# Mutations in a minibinder against an HTH arsR-type domain-containing protein

The target was an HTH arsR-type domain-containing protein.

Target sequence: MTGGKKNPGVQKTAKTAVRGAKRQKQDALTVARAGLPDDETLYSLAEFFNLFGDTTRVKILCALFRSELCVGDIAELLNLTQSAASHQLRMLRNGKLVKFRREGKTVYYSLDDAHVVSIIGQGMNHVTE

Starting binder: SEREIRAFLRFVRAMLEEMARLLRQVVEALEEDPERAERLEEQLQSLGRKASREVVAFARSQQ

The two are predicted to dock like this:
Amino acid sequence: MTGGKKNPGVQKTAKTAVRGAKRQKQDALTVARAGLPDDETLYSLAEFFNLFGDTTRVKILCALFRSELCVGDIAELLNLTQSAASHQLRMLRNGKLVKFRREGKTVYYSLDDAHVVSIIGQGMNHVTE
Amino acid sequence: SEREIRAFLRFVRAMLEEMARLLRQVVEALEEDPERAERLEEQLQSLGRKASREVVAFARSQQ
């Protein structure tokens, strides 16, 4: 249902007497928005903060400060099922707070210090990510 | 507004700095003061929840 004709005529709006003040305000807002991360980065930042918004995930991260742990160790330490521990570790890995390595049949998790330092240790004038 | 954007960026920076401080303090407390470590872990959890909510709220306000 596409009714109506397009009017391709170019319309130029005449300048107004108050345009200078409006442009100054618009220029300042434009500069501020240029310094703002885009929506994708903002939602990634919110996701990063949310990884710390659960006591179980915080306890896992703190346990990994001391040593590498496999899923079974983490489950036992925190009184979780293996599937619950695996779920939390998957969330932390997807959020790049932990990494893993294989040794034989066992998978060991550790802190991803490079990403943690990159995000948290850069607490300067800039929003990361 | 410009003021709101700058305030938001200062807020995010403050949250990242506080998070880094809390993490270092948890590591320092883990073996010698487990009760303090637990309190710091709870502060870190509270900070993460708060910061996440504020970032989402700000992102939506810019739509």
């Amino acid at each position: 249902m596409t009714g109506g004709k397009k009017n391709p005529g170019v319309q130029k709006t005449a300048k107004t007497a108050v345009r200078g003040a409006k442009r100054q305000k618009q220029d300042a807002l434009t500069v501020a928005r240029a310094g703002l991360p885009d929506d994708e980065t903002l939602y990634s930042l919110a996701e990063f903060f949310n990884l710390f918004g659960d006591t179980t995930r915080v306890k896992i991260l703190c346990a990994l400060f001391r040593s590498e742990l496999c899923v079974g160790d983490i489950a036992e330490l925190l009184n979780l099922t293996q599937s619950a521990a695996s779920h939390q570790l998957r969330m932390l890995r997807n959020g790049k707070l932990v990494k893993f390595r294989r040794e034989g049949k066992t998978v060991y998790y550790s802190l991803d210090d490079a990403h943690v330092v990159s995000i948290i240790g850069q607490g300067m004038n800039h929003v990361t990510e | 507004s410009e003021r709101e954007i700058r305030a938001f960026l200062r807020f995010v920076r403050a949250m990242l700095e506080e998070m880094a401080r809390l993490l270092r303090q948890v590591v320092e407390a883990l073996e010698e003061d487990p009760e303090r470590a637990e309190r710091l872990e709870e502060q870190l959890q509270s900070l993460g929840r708060k910061a996440s909510r504020e970032v989402v709220a700000f992102a939506r306000s810019q739509q």

All structures and effects described here were predicted, not measured, and real binding may differ.

Trial 1. The predicted effect of p.Val26Ala was stronger binding. In the binder's first helix, Val26 had rested against the target's Cys62. Alanine only grazed it, while the neighbouring binder residue, Val27, took up the contact. Perhaps the smaller side chain let the helix settle differently, although binder Ile5 lost target Arg33 and binder Met19 lost target Phe48. This variant became the baseline, the design on which further mutations were made.

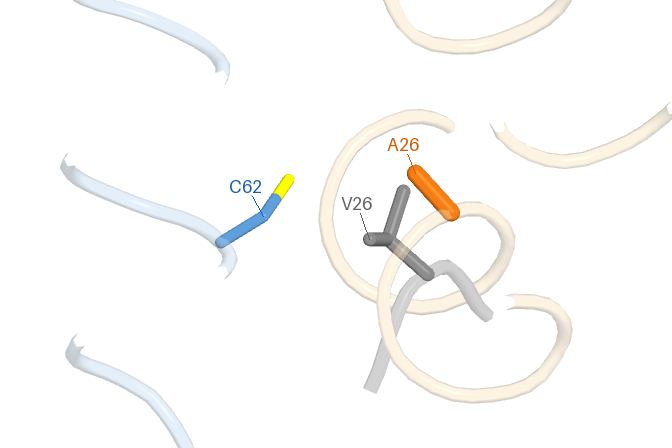
The p.Val26Ala site, with the old side chain in gray, the new one in orange and target Cys62 in blue. Each close-up shows one of several predicted models, with close polar atoms joined by dashes; the description keeps to bonds found in a majority of the models.

Trial 2. With p.Gly48Pro, recognition of the target was predicted to deteriorate sharply. Gly48, in the binder's second helix, had lightly brushed target Phe49, Asn50, Phe52 and Gly53. The variant had no reliable placement on the target. Proline lacks the backbone hydrogen that helical bonding needs, and probably distorted this stretch.

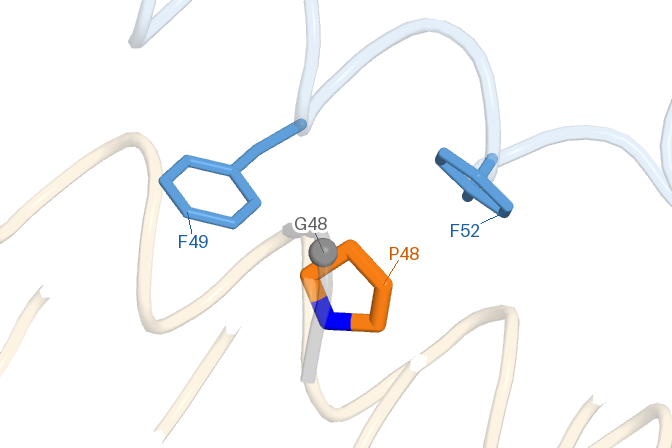
The p.Gly48Pro site beside target Phe49 and Phe52.

Trial 3. Predicted affinity for the p.Val12Tyr variant fell far below the baseline's. Val12, in the first helix, had leaned on target Leu45, and with tyrosine no convincing complex emerged. A long ring with a polar tip was presumably too much for a spot that suited a compact hydrophobic group.

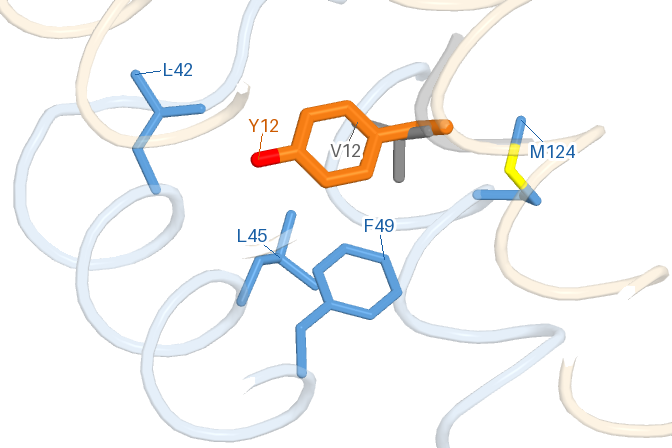
The p.Val12Tyr site with target Leu42, Leu45, Phe49 and Met124.

Trial 4. The mutation p.Leu44Glu yielded a binder expected to grip the target far less firmly than the baseline. Leu44, in the second helix, had nestled against target Phe52 and Val58, whereas the variant could not be positioned with confidence. Burying a charge against those nonpolar side chains was probably too costly.

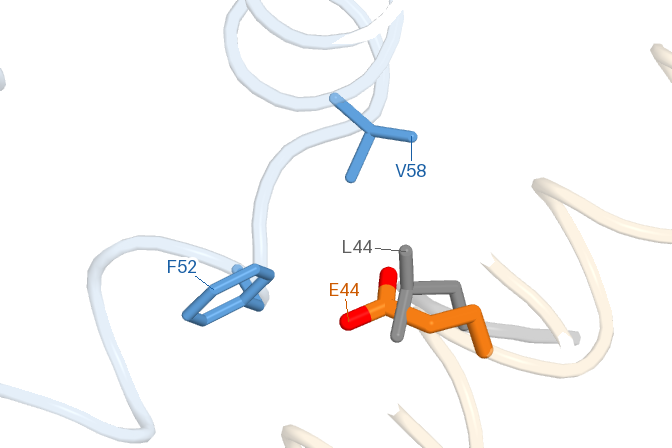
The p.Leu44Glu variant laid onto the baseline pose, with target Phe52 and Val58.

Trial 5. Judged against the baseline, p.Phe58Leu conferred diminished predicted binding. Late in the second helix, Phe58 had pressed on target Leu42, but leucine scarcely reached that residue or target Leu36. The binder shifted, bringing its Leu16 against target Phe48 and Ile120, and its Val27 against target Arg66. Those gains apparently did not make up for the missing ring.

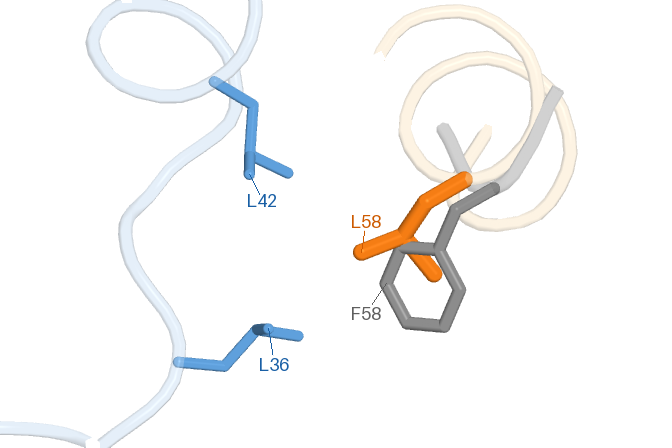
The p.Phe58Leu site with target Leu36 and Leu42.

Trial 6. The thing to know about p.Ser52Leu was that it greatly weakened the modelled interaction. Ser52, in the second helix, had hydrogen-bonded to the backbone of target Ala46 while fitting against target Phe49 and Asn50. Leucine's side chain cannot make that bond and needs more room. Either could explain why no dependable bound arrangement was found.

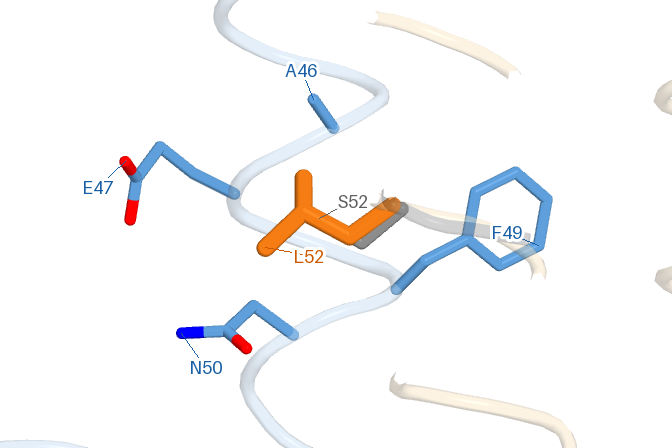
The p.Ser52Leu variant superposed on the baseline pose, with target Ala46, Glu47, Phe49 and Asn50.

Trial 7. The computed effect of p.Glu41Asp was much weaker binding. Glu41, in the second helix, had lain against target Val58 and formed a salt bridge with target Lys59. Aspartate kept the charge, yet the binder's placement became uncertain. Being one carbon shorter, it may have lacked the reach to serve both partners.

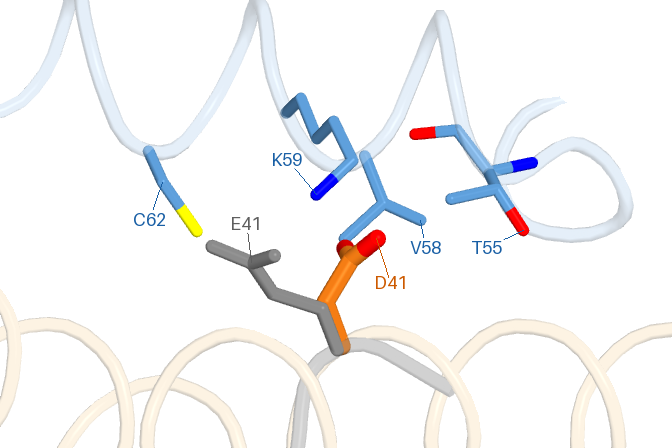
The p.Glu41Asp variant laid onto the baseline pose, with target Thr55, Val58, Lys59 and Cys62.

Trial 8. Once p.Ala51Pro was made, predicted recognition of the target deteriorated severely. Binder Ala51 had sat against target Phe49, and the variant gave no trustworthy complex. As at position 48, proline probably disrupted the second helix where it met the target.

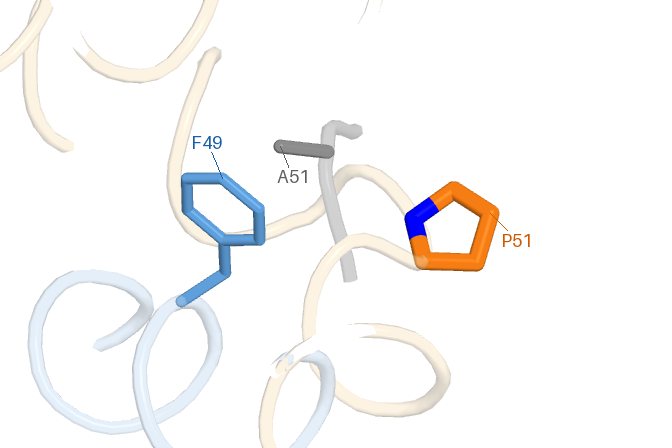
The p.Ala51Pro variant superposed on the baseline pose, with target Phe49.

Trial 9. Predicted affinity for the p.Ala59Trp variant went down. Near the end of the second helix, Ala59 had contacted target Leu42 and Tyr43. Tryptophan kept both and added packing and a hydrogen bond with target Asp39. The binder moved, however, and its Val56 left target Tyr43 while new contacts formed elsewhere. Accommodating the large ring may have cost more than those contacts returned.

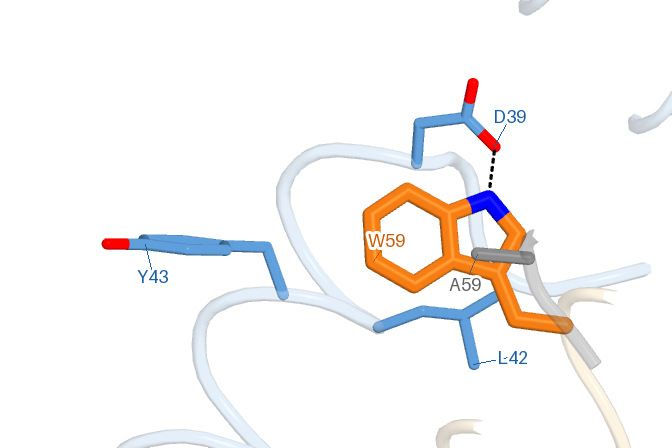
The p.Ala59Trp site with target Asp39, Leu42 and Tyr43.

Trial 10. The mutation p.Glu41Asn yielded a binder computed to hold the target much less firmly than the baseline. Asparagine, shorter and uncharged, could not replace glutamate's salt bridge to target Lys59, and no clear binding mode emerged. Together with the aspartate result, this suggested that glutamate's length mattered, perhaps along with its charge.

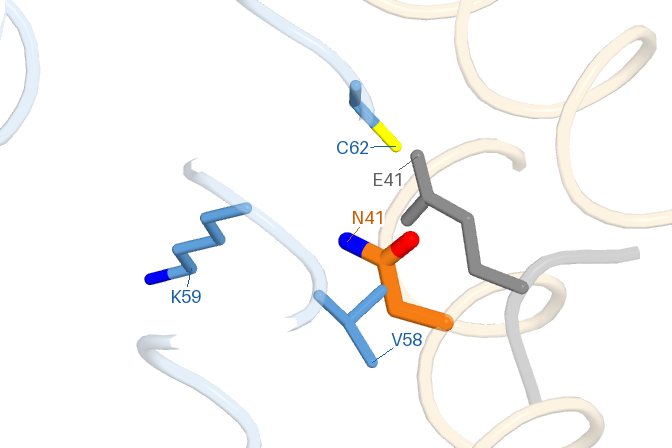
The p.Glu41Asn site with target Val58, Lys59 and Cys62.

Trial 11. Set against the baseline, p.Glu38Tyr conferred poorer modelled binding. Glu38, early in the second helix, had also formed a salt bridge with target Lys59. Tyrosine found no lasting partner, and binder Glu41 lost its own bridge to that lysine. Negative charge in this neighbourhood seemed to help.

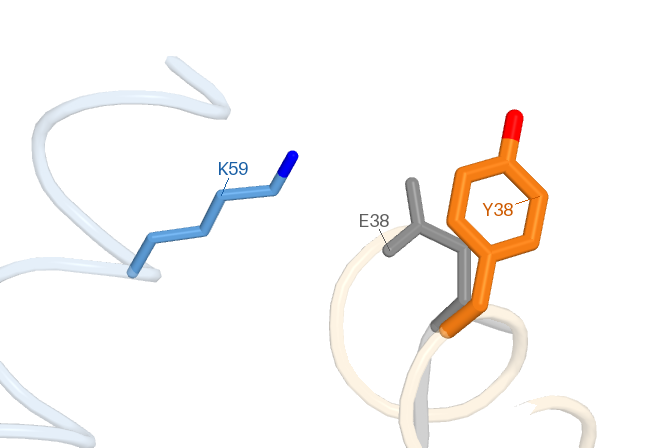
The p.Glu38Tyr site with target Lys59.

Trial 12. The point about p.Leu23Arg was that it drastically weakened the predicted interaction. Leu23, in the first helix, had only skimmed target Cys62, yet with arginine the binder had no reliable position. So light a contact hardly explained the loss, though a long, charged side chain may have been ill suited to the largely nonpolar surroundings.

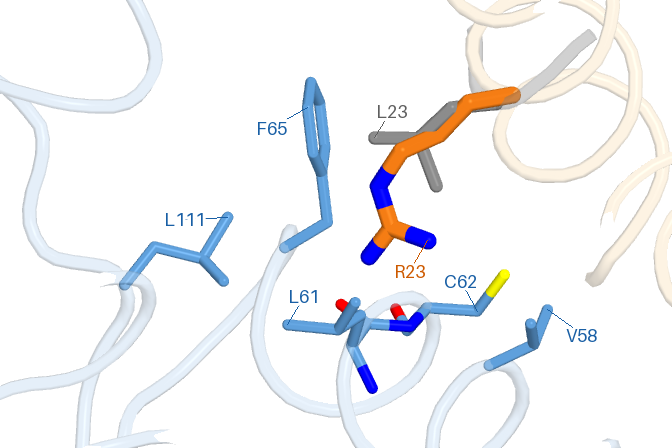
The p.Leu23Arg variant laid onto the baseline pose, with target Val58, Leu61, Cys62, Phe65 and Leu111.

Trial 13. The expected effect of p.Gly48Met was weaker binding. Methionine lay against target Phe49 and Phe52, which glycine had merely brushed. But binder Met19 traded target Phe49 for Phe48, binder Leu44 lost target Phe52, and binder Glu41 lost its bridge to target Lys59. The new side chain seemed to displace its neighbours, suggesting that glycine left useful room.

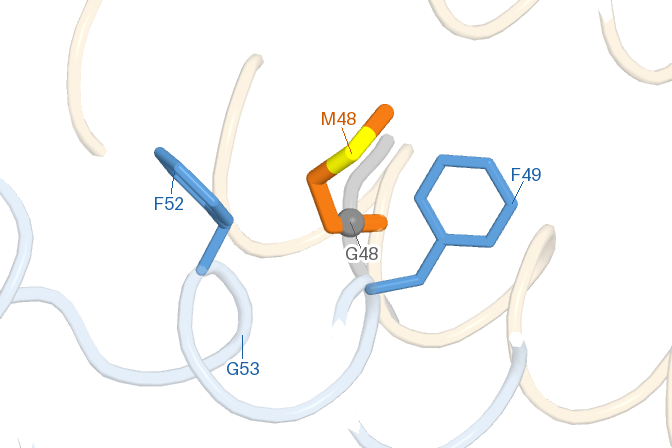
The p.Gly48Met site with target Phe49, Phe52 and Gly53.

Trial 14. With p.Phe8Ile in place, recognition of the target was predicted to continue roughly unaltered. Phe8, in the first helix, had rested on target Leu42, while isoleucine only grazed target Leu36. That ring contact appeared dispensable, but the mutation brought no clear gain and was not kept.

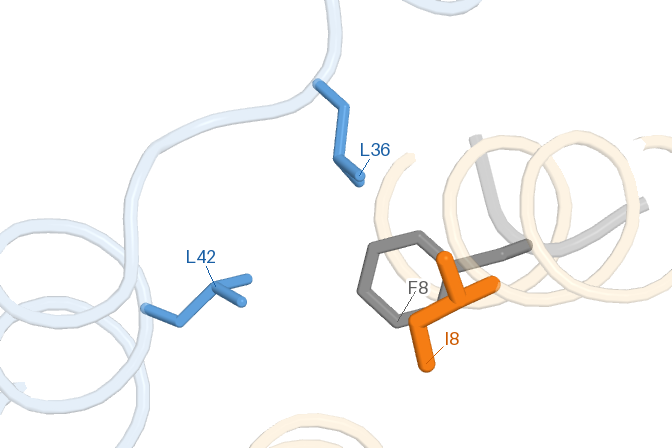
The p.Phe8Ile site with target Leu36 and Leu42.

Trial 15. Predicted affinity for the p.Glu42Arg variant went up. Glu42, in the second helix, had made no persistent contact with the target, and arginine came only into glancing contact with target Thr55. The contacts did not explain the gain. The mutation joined p.Val26Ala in the baseline.

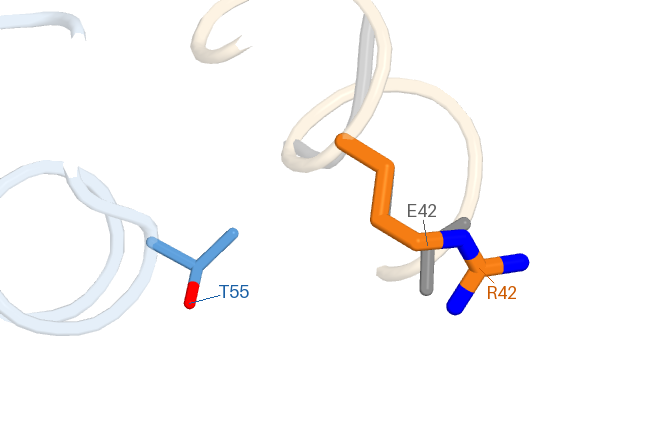
The p.Glu42Arg site with target Thr55.

Trial 16. The mutation p.Glu41Leu yielded a binder predicted to grip far less firmly than the new baseline. Leucine touched target Val58, Lys59 and Cys62 but could form no salt bridge. Elsewhere, binder Gln45 lost target Thr55, and binder Leu16 replaced Ala20 against target Ile120. Read alongside aspartate and asparagine, this implied that the position needed reach and negative charge together.

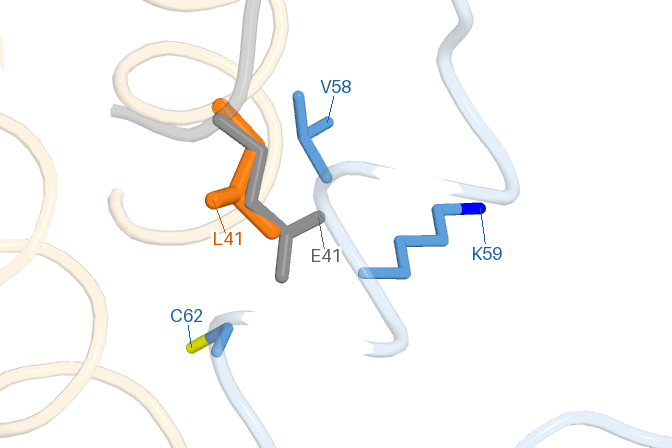
The p.Glu41Leu site with target Val58, Lys59 and Cys62.

Trial 17. Judged against the baseline, p.Leu9Arg conferred improved predicted binding. Leu9, in the first helix, had hardly reached target Pro37, whereas arginine hydrogen-bonded to the backbone of Gly35 in a target loop. Loops often leave carbonyl groups exposed, which may have suited a long hydrogen-bond donor. This mutation was also carried forward.

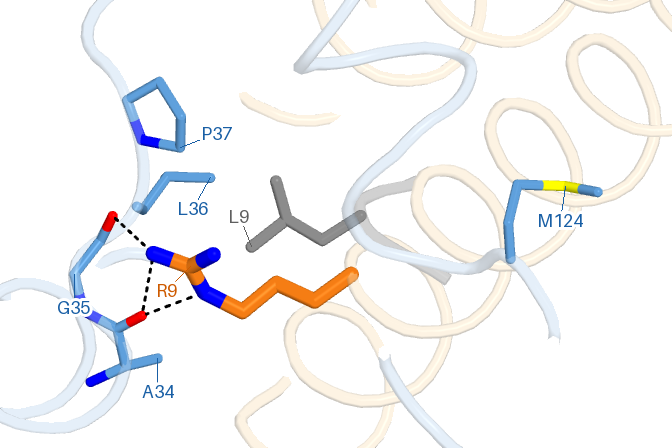
The p.Leu9Arg site with target Ala34, Gly35, Leu36, Pro37 and Met124.

Trial 18. The thing to know about p.Glu38Leu was that it weakened the computed interaction. In this baseline binder Glu38 had no stable target contact, and leucine just skimmed target Lys59. Binder Leu30 and Glu41 gained target Cys62, but binder Leu23 lost target Cys62 and Phe65, and binder Arg9 lost its hydrogen bond. As with tyrosine, removing negative charge near the lysine may have mattered, even without a fixed salt bridge.

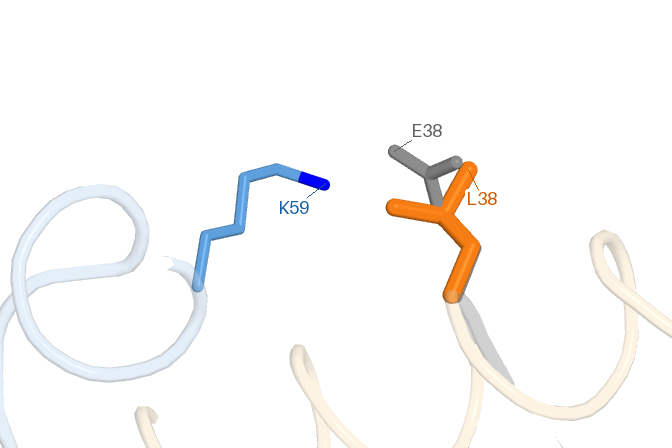
The p.Glu38Leu site with target Lys59.

Trial 19. The predicted effect of p.Val55Phe was far weaker binding. Val55, in the second helix, had fitted among target Leu42, Leu45, Ala46 and Phe49. With phenylalanine no credible complex was found, probably because the ring overfilled a space that valine already occupied well.

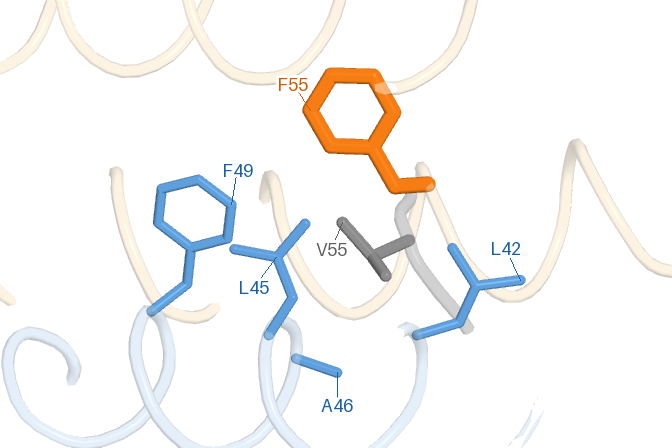
The p.Val55Phe variant superposed on the baseline pose, with target Leu42, Leu45, Ala46 and Phe49.

The best design was therefore p.Leu9Arg + p.Val26Ala + p.Glu42Arg. Its predicted binding was far better than the starting binder's, and its interface was modelled with confidence.

Final binder: SEREIRAFRRFVRAMLEEMARLLRQAVEALEEDPERAERLERQLQSLGRKASREVVAFARSQQ

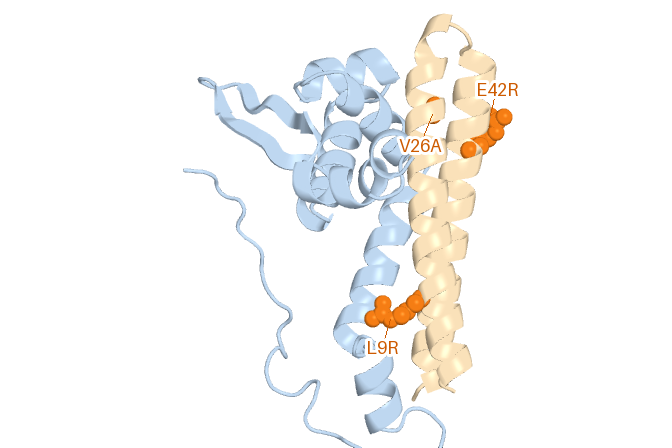
The whole final complex, with the target in pale blue, the binder in pale orange and the side chains from p.Leu9Arg + p.Val26Ala + p.Glu42Arg as orange spheres.

The predictions favored a binder whose two helices covered the target's hydrophobic surface with closely sized nonpolar side chains. Binder Val12, Leu44, Val55 and Phe58 met the patch formed by target Leu42, Leu45, Phe49, Phe52 and Val58, while binder Leu23 and Val27 covered target Cys62 and Phe65. Small residues were preferred at binder positions 26, 48 and 59, and position 8 tolerated isoleucine in place of its ring.

Among the binder's polar residues, the predictions favored Ser52 and Arg9 bonding to the target's backbone, Glu41 reaching target Lys59, and Glu38 nearby. Arginine was preferred to glutamate at binder position 42, for unclear reasons. The predictions argued against proline in the second helix, charge at positions 23 and 44, replacing glutamate at 38 or 41, and extra bulk at 12, 48, 52, 55 or 59, even where the larger side chain made new contacts.